The target was a nucleotidyltransferase domain-containing protein from Gemmatimonadota.

Target sequence: MEAVGTGGRRNVTASAPITGIEDRLLEKLTGVFFAYSDLDSVILFGSRATGTASPRSDIDLATRGILSRRRLGRLKLDLEDLDIPQRCDVVALEKVRHEPLKRHIKAVGVTIYRRARVRDRETGQR

Starting binder sequence: NEELERIVEAMLEYVRSPEYRRRRRELRRLARERGMAREVRRFLLNIYEIEMELEDILEELRQ

The predicted pose of the binder on its target:
Amino acid sequence: MEAVGTGGRRNVTASAPITGIEDRLLEKLTGVFFAYSDLDSVILFGSRATGTASPRSDIDLATRGILSRRRLGRLKLDLEDLDIPQRCDVVALEKVRHEPLKRHIKAVGVTIYRRARVRDRETGQR
Amino acid sequence: NEELERIVEAMLEYVRSPEYRRRRRELRRLARERGMAREVRRFLLNIYEIEMELEDILEELRQ
Repeated sequence: MEAVGTGGRRNVTASAPITGIEDRLLEKLTGVFFAYSDLDSVILFGSRATGTASPRSDIDLATRGILSRRRLGRLKLDLEDLDIPQRCDVVALEKVRHEPLKRHIKAVGVTIYRRARVRDRETGQR
Repeated sequence: NEELERIVEAMLEYVRSPEYRRRRRELRRLARERGMAREVRRFLLNIYEIEMELEDILEELRQ
């Protein structure tokens, strides 16, 4: 099931942000996310974040950064094109107004993707 | 209006249903095989935008 999960190698980095999603599945998801320069991060929530998921459970994702409906729709279609049996449900975190959902994501959400950003003021030109 | 809210909820439930999503995937697969992937992708992007507008309408009805 999970390869790196919260498990075996946490003794070194203490990082276990990815639970409920096996490494192969995460690699496929990340391959899509990487193509979106306006995608700052993706947060897993729902049953896979709480540990109550089955293998067939939906993958509930909250995005940060993508503000355009058209861009979010494109992300949804790209995820739908993945050769995986699970359904991805995507919401833009910035647009969630339902307080119980916001509270749920904050309480159980696990960041599974974060766009790397480097501030190169001291190493590069400006 | 509770009845209008219920109808919009039912519409959203349908577009999110496993049956509709399976047909959407099938349409995209066939479009790729037929060399129409770009056209069908553009159409489905418009459908997702409409879905998000329905979500906004539902939120307004619940206020």

No experimental measurements were used, and all structures and binding effects are computational predictions.

## Variant 1: L45F

The first edit modeled was L45F, and it appeared to impair binding severely relative to the starting design, the initial template. Leu45, in the binder's third helix, had packed against Arg70, Gly73, Arg74 and Leu77 of a target helix. The variant could not be placed reliably, suggesting that an aromatic ring was too bulky for this site.

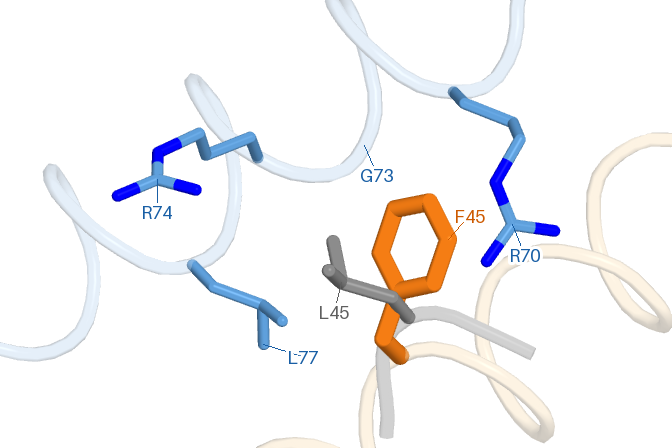
L45F beside target Arg70, Gly73, Arg74 and Leu77, with the old side chain in gray, the new one in orange and target residues in blue. Only one of the repeated predictions is pictured each time, with dashes for its possible hydrogen bonds; some don't hold up in repeat predictions, and the text doesn't count them.

## Variant 2: R16E/R25M/E49R

R16E/R25M/E49R weakened predicted binding and left the binding mode uncertain. In the template, the backbone of Arg16 hydrogen-bonded to target Arg87, Arg25 lay against target Glu80, and Glu49 formed a salt bridge with target Arg70. Placing an arginine beside the target's Arg69 and Arg70 plausibly caused repulsion, although the three edits were not separated.

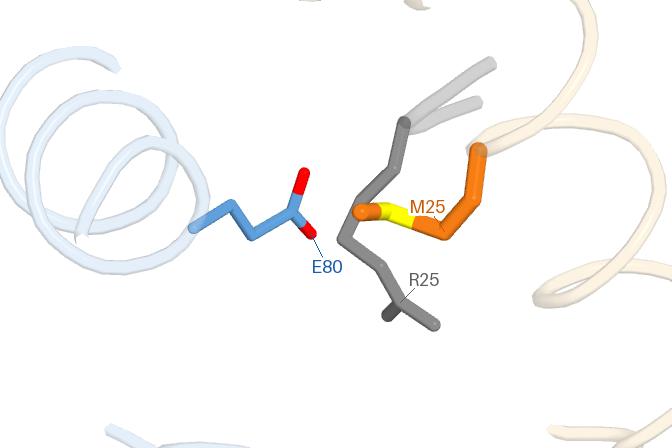
R25M beside target Glu80.

## Variant 3: R24G/R28L/D56K

The R24G/R28L/D56K variant was predicted to bind far less avidly than the template. Arg24 and Arg28, in the binder's second helix, had paired with target Glu80 and Asp81, and Asp56, in the third, with target Arg69. The edits removed or reversed all three charges, which probably explained why no dependable complex emerged.

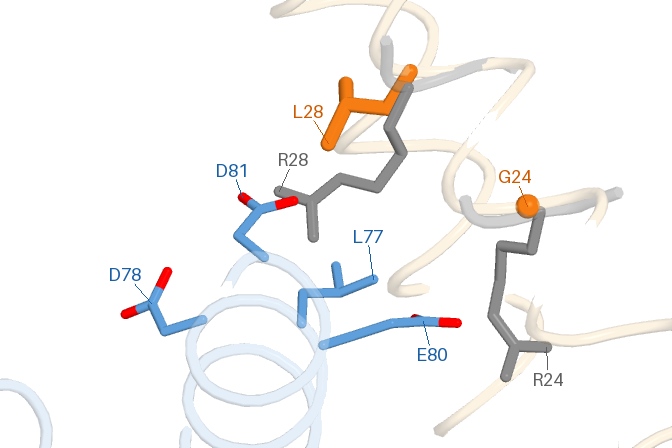
R28L and R24G laid onto the template's pose, with target Leu77, Asp78, Glu80 and Asp81.

## Variant 4: R42D/Y48F

When R42D/Y48F was modeled, it appeared to enhance binding. Binder Arg42 had only grazed target Arg70, a like charge, whereas Asp42 formed a salt bridge and a backbone hydrogen bond with it. Phe48 kept the tyrosine's packing on target Gly73, Lys76 and Leu77, so the hydroxyl seemed dispensable. Binder Arg41 lost its salt bridge to target Asp78. The new charge pair was a plausible but unisolated source of the gain, and the variant became the template.

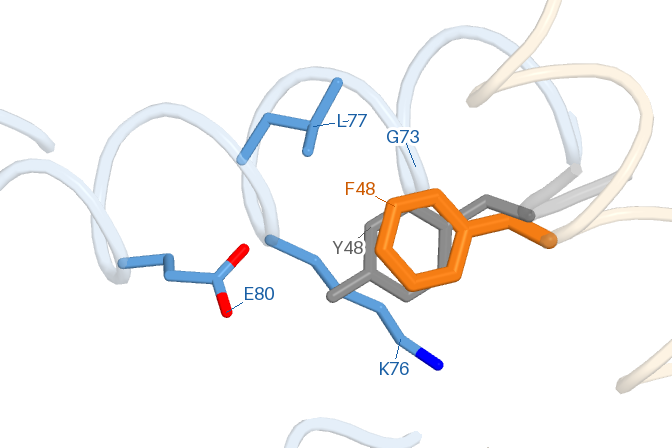
Y48F beside target Gly73, Lys76, Leu77 and Glu80.

## Variant 5: R24E/R28H/M52A

R24E/R28H/M52A sharply weakened predicted binding, and no reliable pose was found. Binder Arg24 and Arg28 had packed on target Leu77 and paired with Glu80 and Asp81. Glutamate and a mostly neutral histidine were presumably poor partners for these acids, while alanine would lack the reach that let Met52 cover target Arg69 and Leu72.

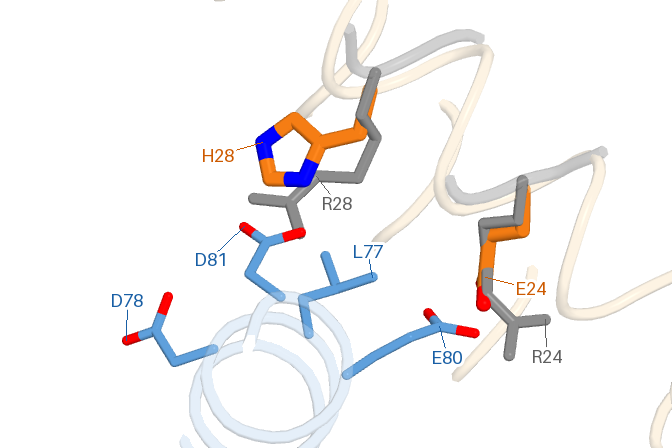
R28H and R24E laid onto the template's pose, with target Leu77, Asp78, Glu80 and Asp81.

## Variant 6: D42F/E51D/D56L

The D42F/E51D/D56L variant was expected to bind much less avidly than the template, and its position on the target was uncertain. Hydrophobic residues replaced the binder aspartates that had paired with target Arg70 and Arg69. Binder Glu51 had made only marginal contact with target Lys76, so the missing salt bridges seemed the likelier cause.

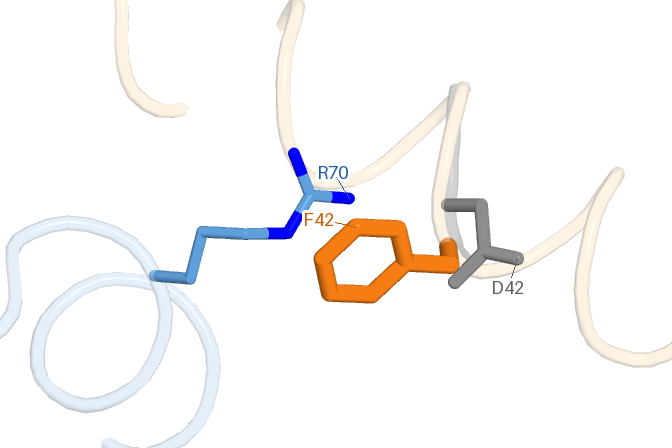
D42F laid onto the template's pose, with target Arg70.

## Variant 7: L45I

In the model, L45I appeared to enhance binding. Ile45 retained the packing on target Arg70, Gly73 and Arg74 but gave up Leu77, which binder Arg41 now contacted. Binder Arg25 also gained a hydrogen bond to the backbone of target Leu82. Together with L45F, this single edit suggested that the site suited a compact aliphatic side chain, with branching near the backbone perhaps fitting best. The variant became the template.

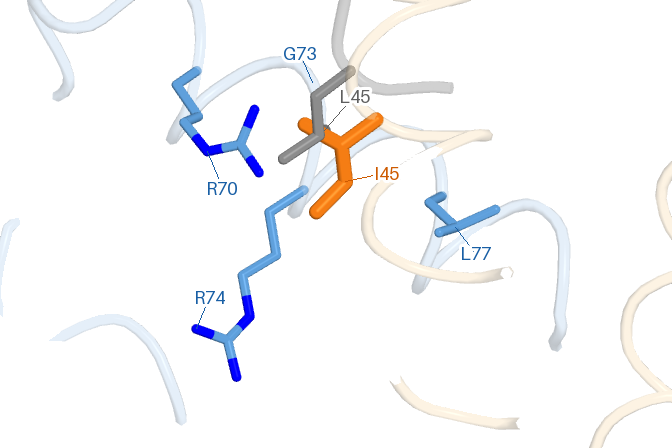
L45I beside target Arg70, Gly73, Arg74 and Leu77.

## Variant 8: R41Q/F48W/E53G

R41Q/F48W/E53G greatly weakened computed binding. Gln41 packed on target Arg74 instead of Leu77, Trp48 traded target Leu77 for Leu72, and Gly53 lost the glutamate's salt bridge to target Arg69. Binder Ile45 and Glu49 also lost packing on target Arg74 and Arg70, respectively. The large indole may have pushed the helices apart, and glycine may have destabilized the binder helix.

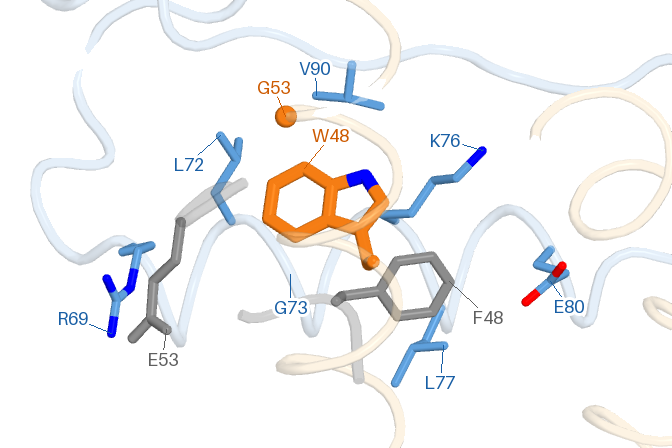
F48W and E53G with target Arg69, Leu72, Gly73, Lys76, Leu77, Glu80 and Val90.

## Variant 9: R25E/M52D/E53A

The R25E/M52D/E53A variant was predicted to bind far less avidly than the template and yielded no trustworthy pose. Binder Arg25 had hydrogen-bonded to the backbone of target Leu82, Met52 had packed on target Arg69, Leu72 and Lys76, and Glu53 had paired with Arg69. Despite the basic neighbors, aspartate was probably too short and polar to replace the methionine's packing, though the other edits could also have contributed.

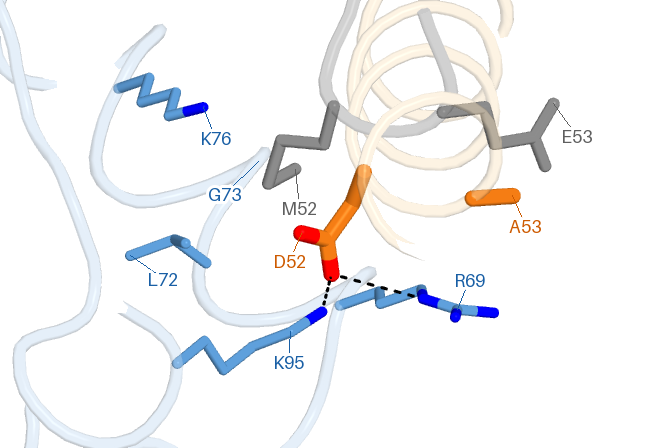
M52D and E53A with target Arg69, Leu72, Gly73, Lys76 and Lys95.

## Variant 10: R25Q

Modeled alone, R25Q appeared to leave binding essentially unaffected. Gln25 exchanged the arginine's hydrogen bond to the backbone of target Leu82 for one to the backbone of Glu80, and packed against that residue. A neutral hydrogen-bond donor therefore seemed sufficient at this second-helix position. The template kept Arg25.

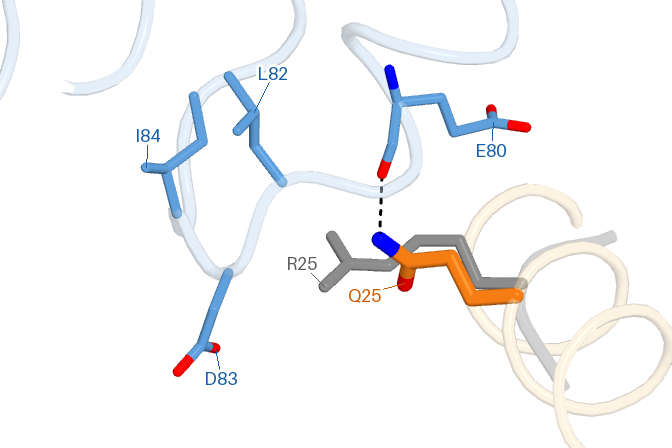
R25Q beside target Glu80, Leu82, Asp83 and Ile84.

## Variant 11: F48V/M52F/E59N

F48V/M52F/E59N improved predicted binding. Val48 kept contact with target Gly73 and Lys76 but not Leu77. One helical turn away, Phe52 added Gly73 to the methionine's contacts with target Arg69, Leu72 and Lys76. Asn59 hydrogen-bonded to and packed on target His98, but lost the glutamate's packing on Arg97. Shrinking position 48 may have made room for the ring at 52, although neither edit was tested alone. All three were carried into the template.

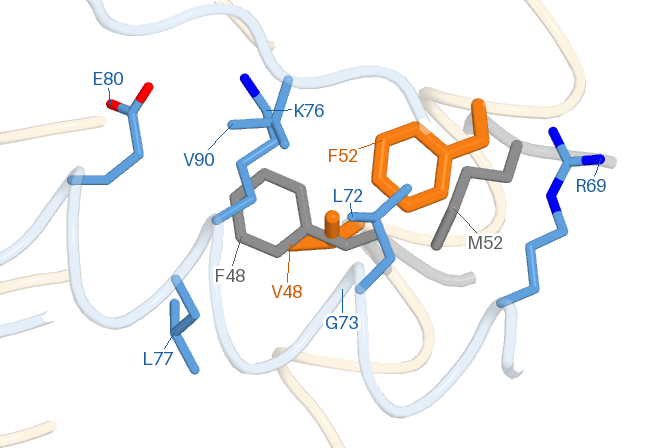
M52F and F48V with target Arg69, Leu72, Gly73, Lys76, Leu77, Glu80 and Val90.

## Variant 12: R28K/N59F/E60D

The R28K/N59F/E60D variant was predicted to bind more avidly than the template. Lys28 kept the salt bridge to target Asp81 but released Leu77 and Asp78, and binder Arg41 paired with Asp78 instead. Phe59 packed on both Arg97 and His98 in a target loop, whose flat side-chain groups can suit an aromatic ring. Asp60 formed a salt bridge with Arg97, whereas Glu60 had made no lasting contact. Binder Asp56 also gained a salt bridge to Arg97, and Glu53 one to target Arg69. The variant became the template.

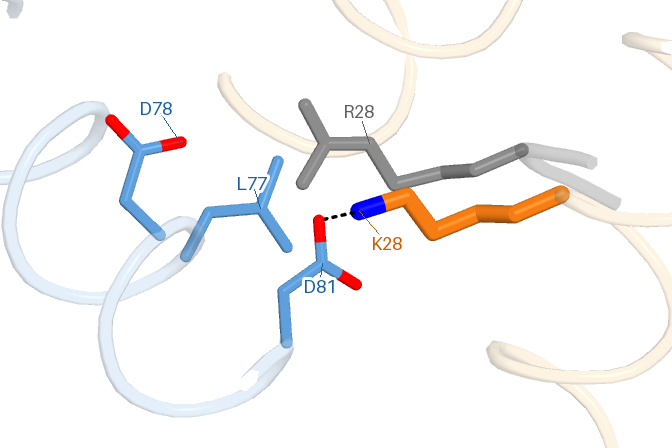
R28K beside target Leu77, Asp78 and Asp81.

## Variant 13: F59E/D60E

When F59E/D60E was modeled, it appeared to impair binding. Glu59 packed on target His98 but not Arg97, and Glu60 only brushed Arg97 rather than pairing with it. Binder Asp56 lost its salt bridge to that arginine too. Extra negative charge was apparently no substitute for the ring and the shorter acid.

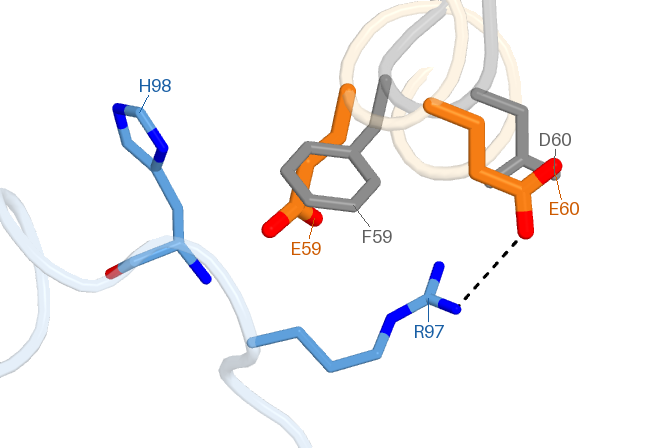
F59E and D60E beside target Arg97 and His98.

## Variant 14: D56F/F59I

D56F/F59I weakened predicted binding. Asp56 had paired with both Arg69 and Arg97 of the target, whereas Phe56 made no persistent contact. Ile59 reached only target His98, and binder Asp60 lost its salt bridge to Arg97. Hydrophobic side chains thus seemed insufficient by themselves to hold this loop.

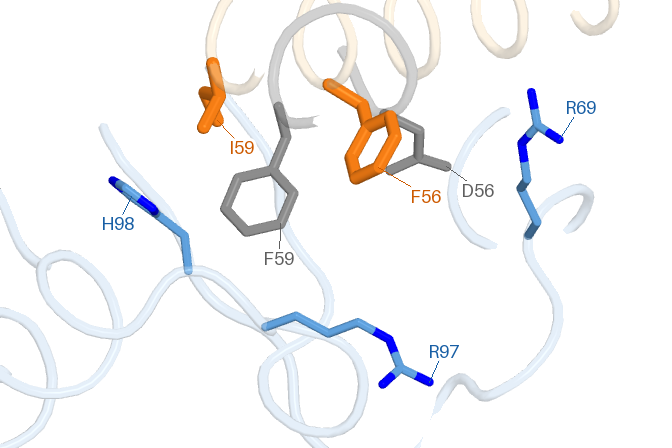
F59I and D56F with target Arg69, Arg97 and His98.

## Variant 15: R34S/V48F

The R34S/V48F variant was expected to bind less avidly than the template. Binder position 34 had no stable target contact with either residue. Phe48 regained packing on target Leu77, while binder Arg16 lost its packing on target Arg87 and Arg21 its hydrogen bond to the backbone of target Ile84. The contacts did not clearly explain the result. Phenylalanine had been accommodated at 48 alongside Met52, so crowding with Phe52 was one possibility.

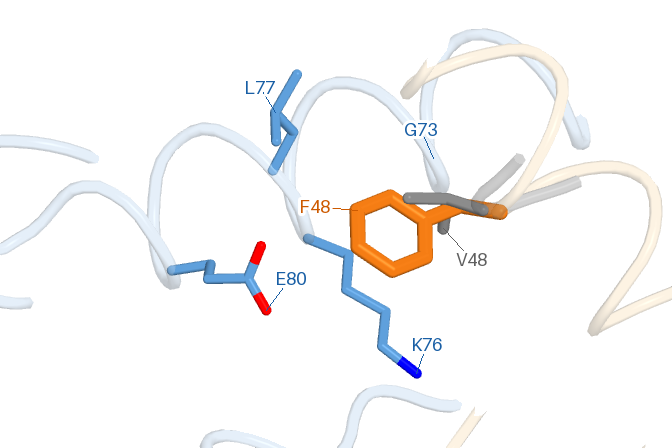
V48F beside target Gly73, Lys76, Leu77 and Glu80.

## Variant 16: R41F/F52G/D56N

In the model, R41F/F52G/D56N appeared to impair binding severely, and no credible pose remained. Binder Arg41 had packed on target Arg74 and paired with Asp78, Phe52 had covered target Arg69, Leu72, Gly73 and Lys76, and Asp56 had linked target Arg69 and Arg97. Removing two paired charges and a central ring could each have contributed.

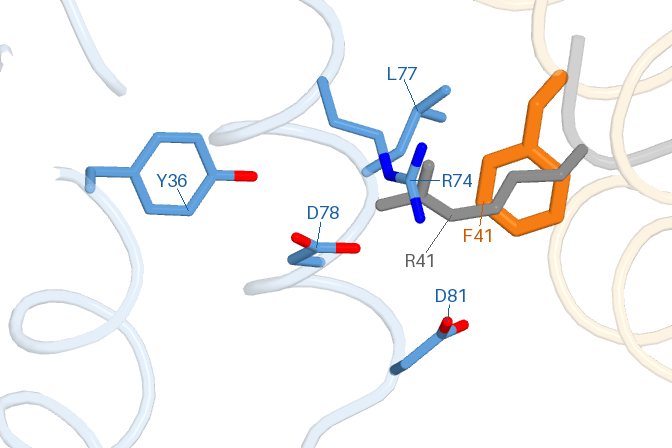
R41F beside target Tyr36, Arg74, Leu77, Asp78 and Asp81.

## Final design and target preferences

The best design was variant 12, which differed from the start by R28K/R42D/L45I/Y48V/M52F/E59F/E60D. It was predicted to bind far better than the starting design, with a confidently modeled interface.

Final binder sequence: NEELERIVEAMLEYVRSPEYRRRRRELKRLARERGMAREVRDFLINIVEIEFELEDILFDLRQ

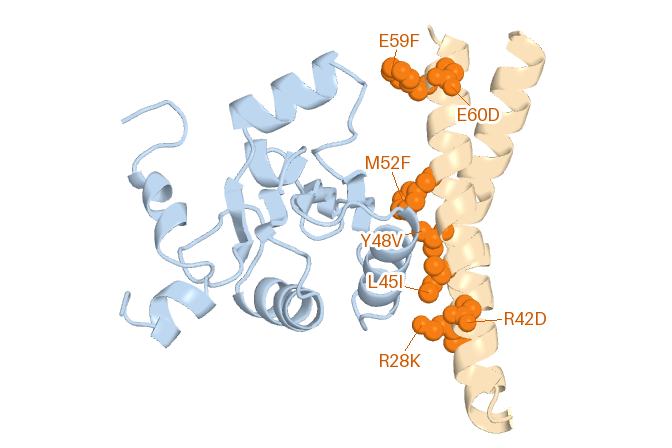
The final complex, with the target in pale blue, the binder in pale orange and side chains that differ from the start as orange spheres.

The predictions favored a closely fitted hydrophobic strip on the binder's third helix, laid along the target helix around Gly73. It comprised Leu44 against target Leu77, a compact Ile45, a small Val48 and an aromatic Phe52. Further along, Phe59 was favored against target Arg97 and His98.

Around this strip, the predictions favored complementary charges. Acidic binder residues at 42 and 49 met target Arg70, those at 53 and 56 met Arg69, and aspartates at 56 and 60 met Arg97, while Glu51 paired with Lys76 and Arg87. Basic binder residues at 24, 28 and 41 met target Glu80, Asp81 and Asp78, respectively. Binder Arg21 hydrogen-bonded to the target backbone from Ile84 to Gln86, and position 25 tolerated glutamine as well as arginine.

The predictions disfavored phenylalanine at binder position 45, large rings at both 48 and 52, very small or acidic residues at 52, and removal or reversal of the paired charges, including every replacement of Asp56 tested. Only the preferences at 45 and 25 came from single edits, and the rest were inferred from edits made in combination.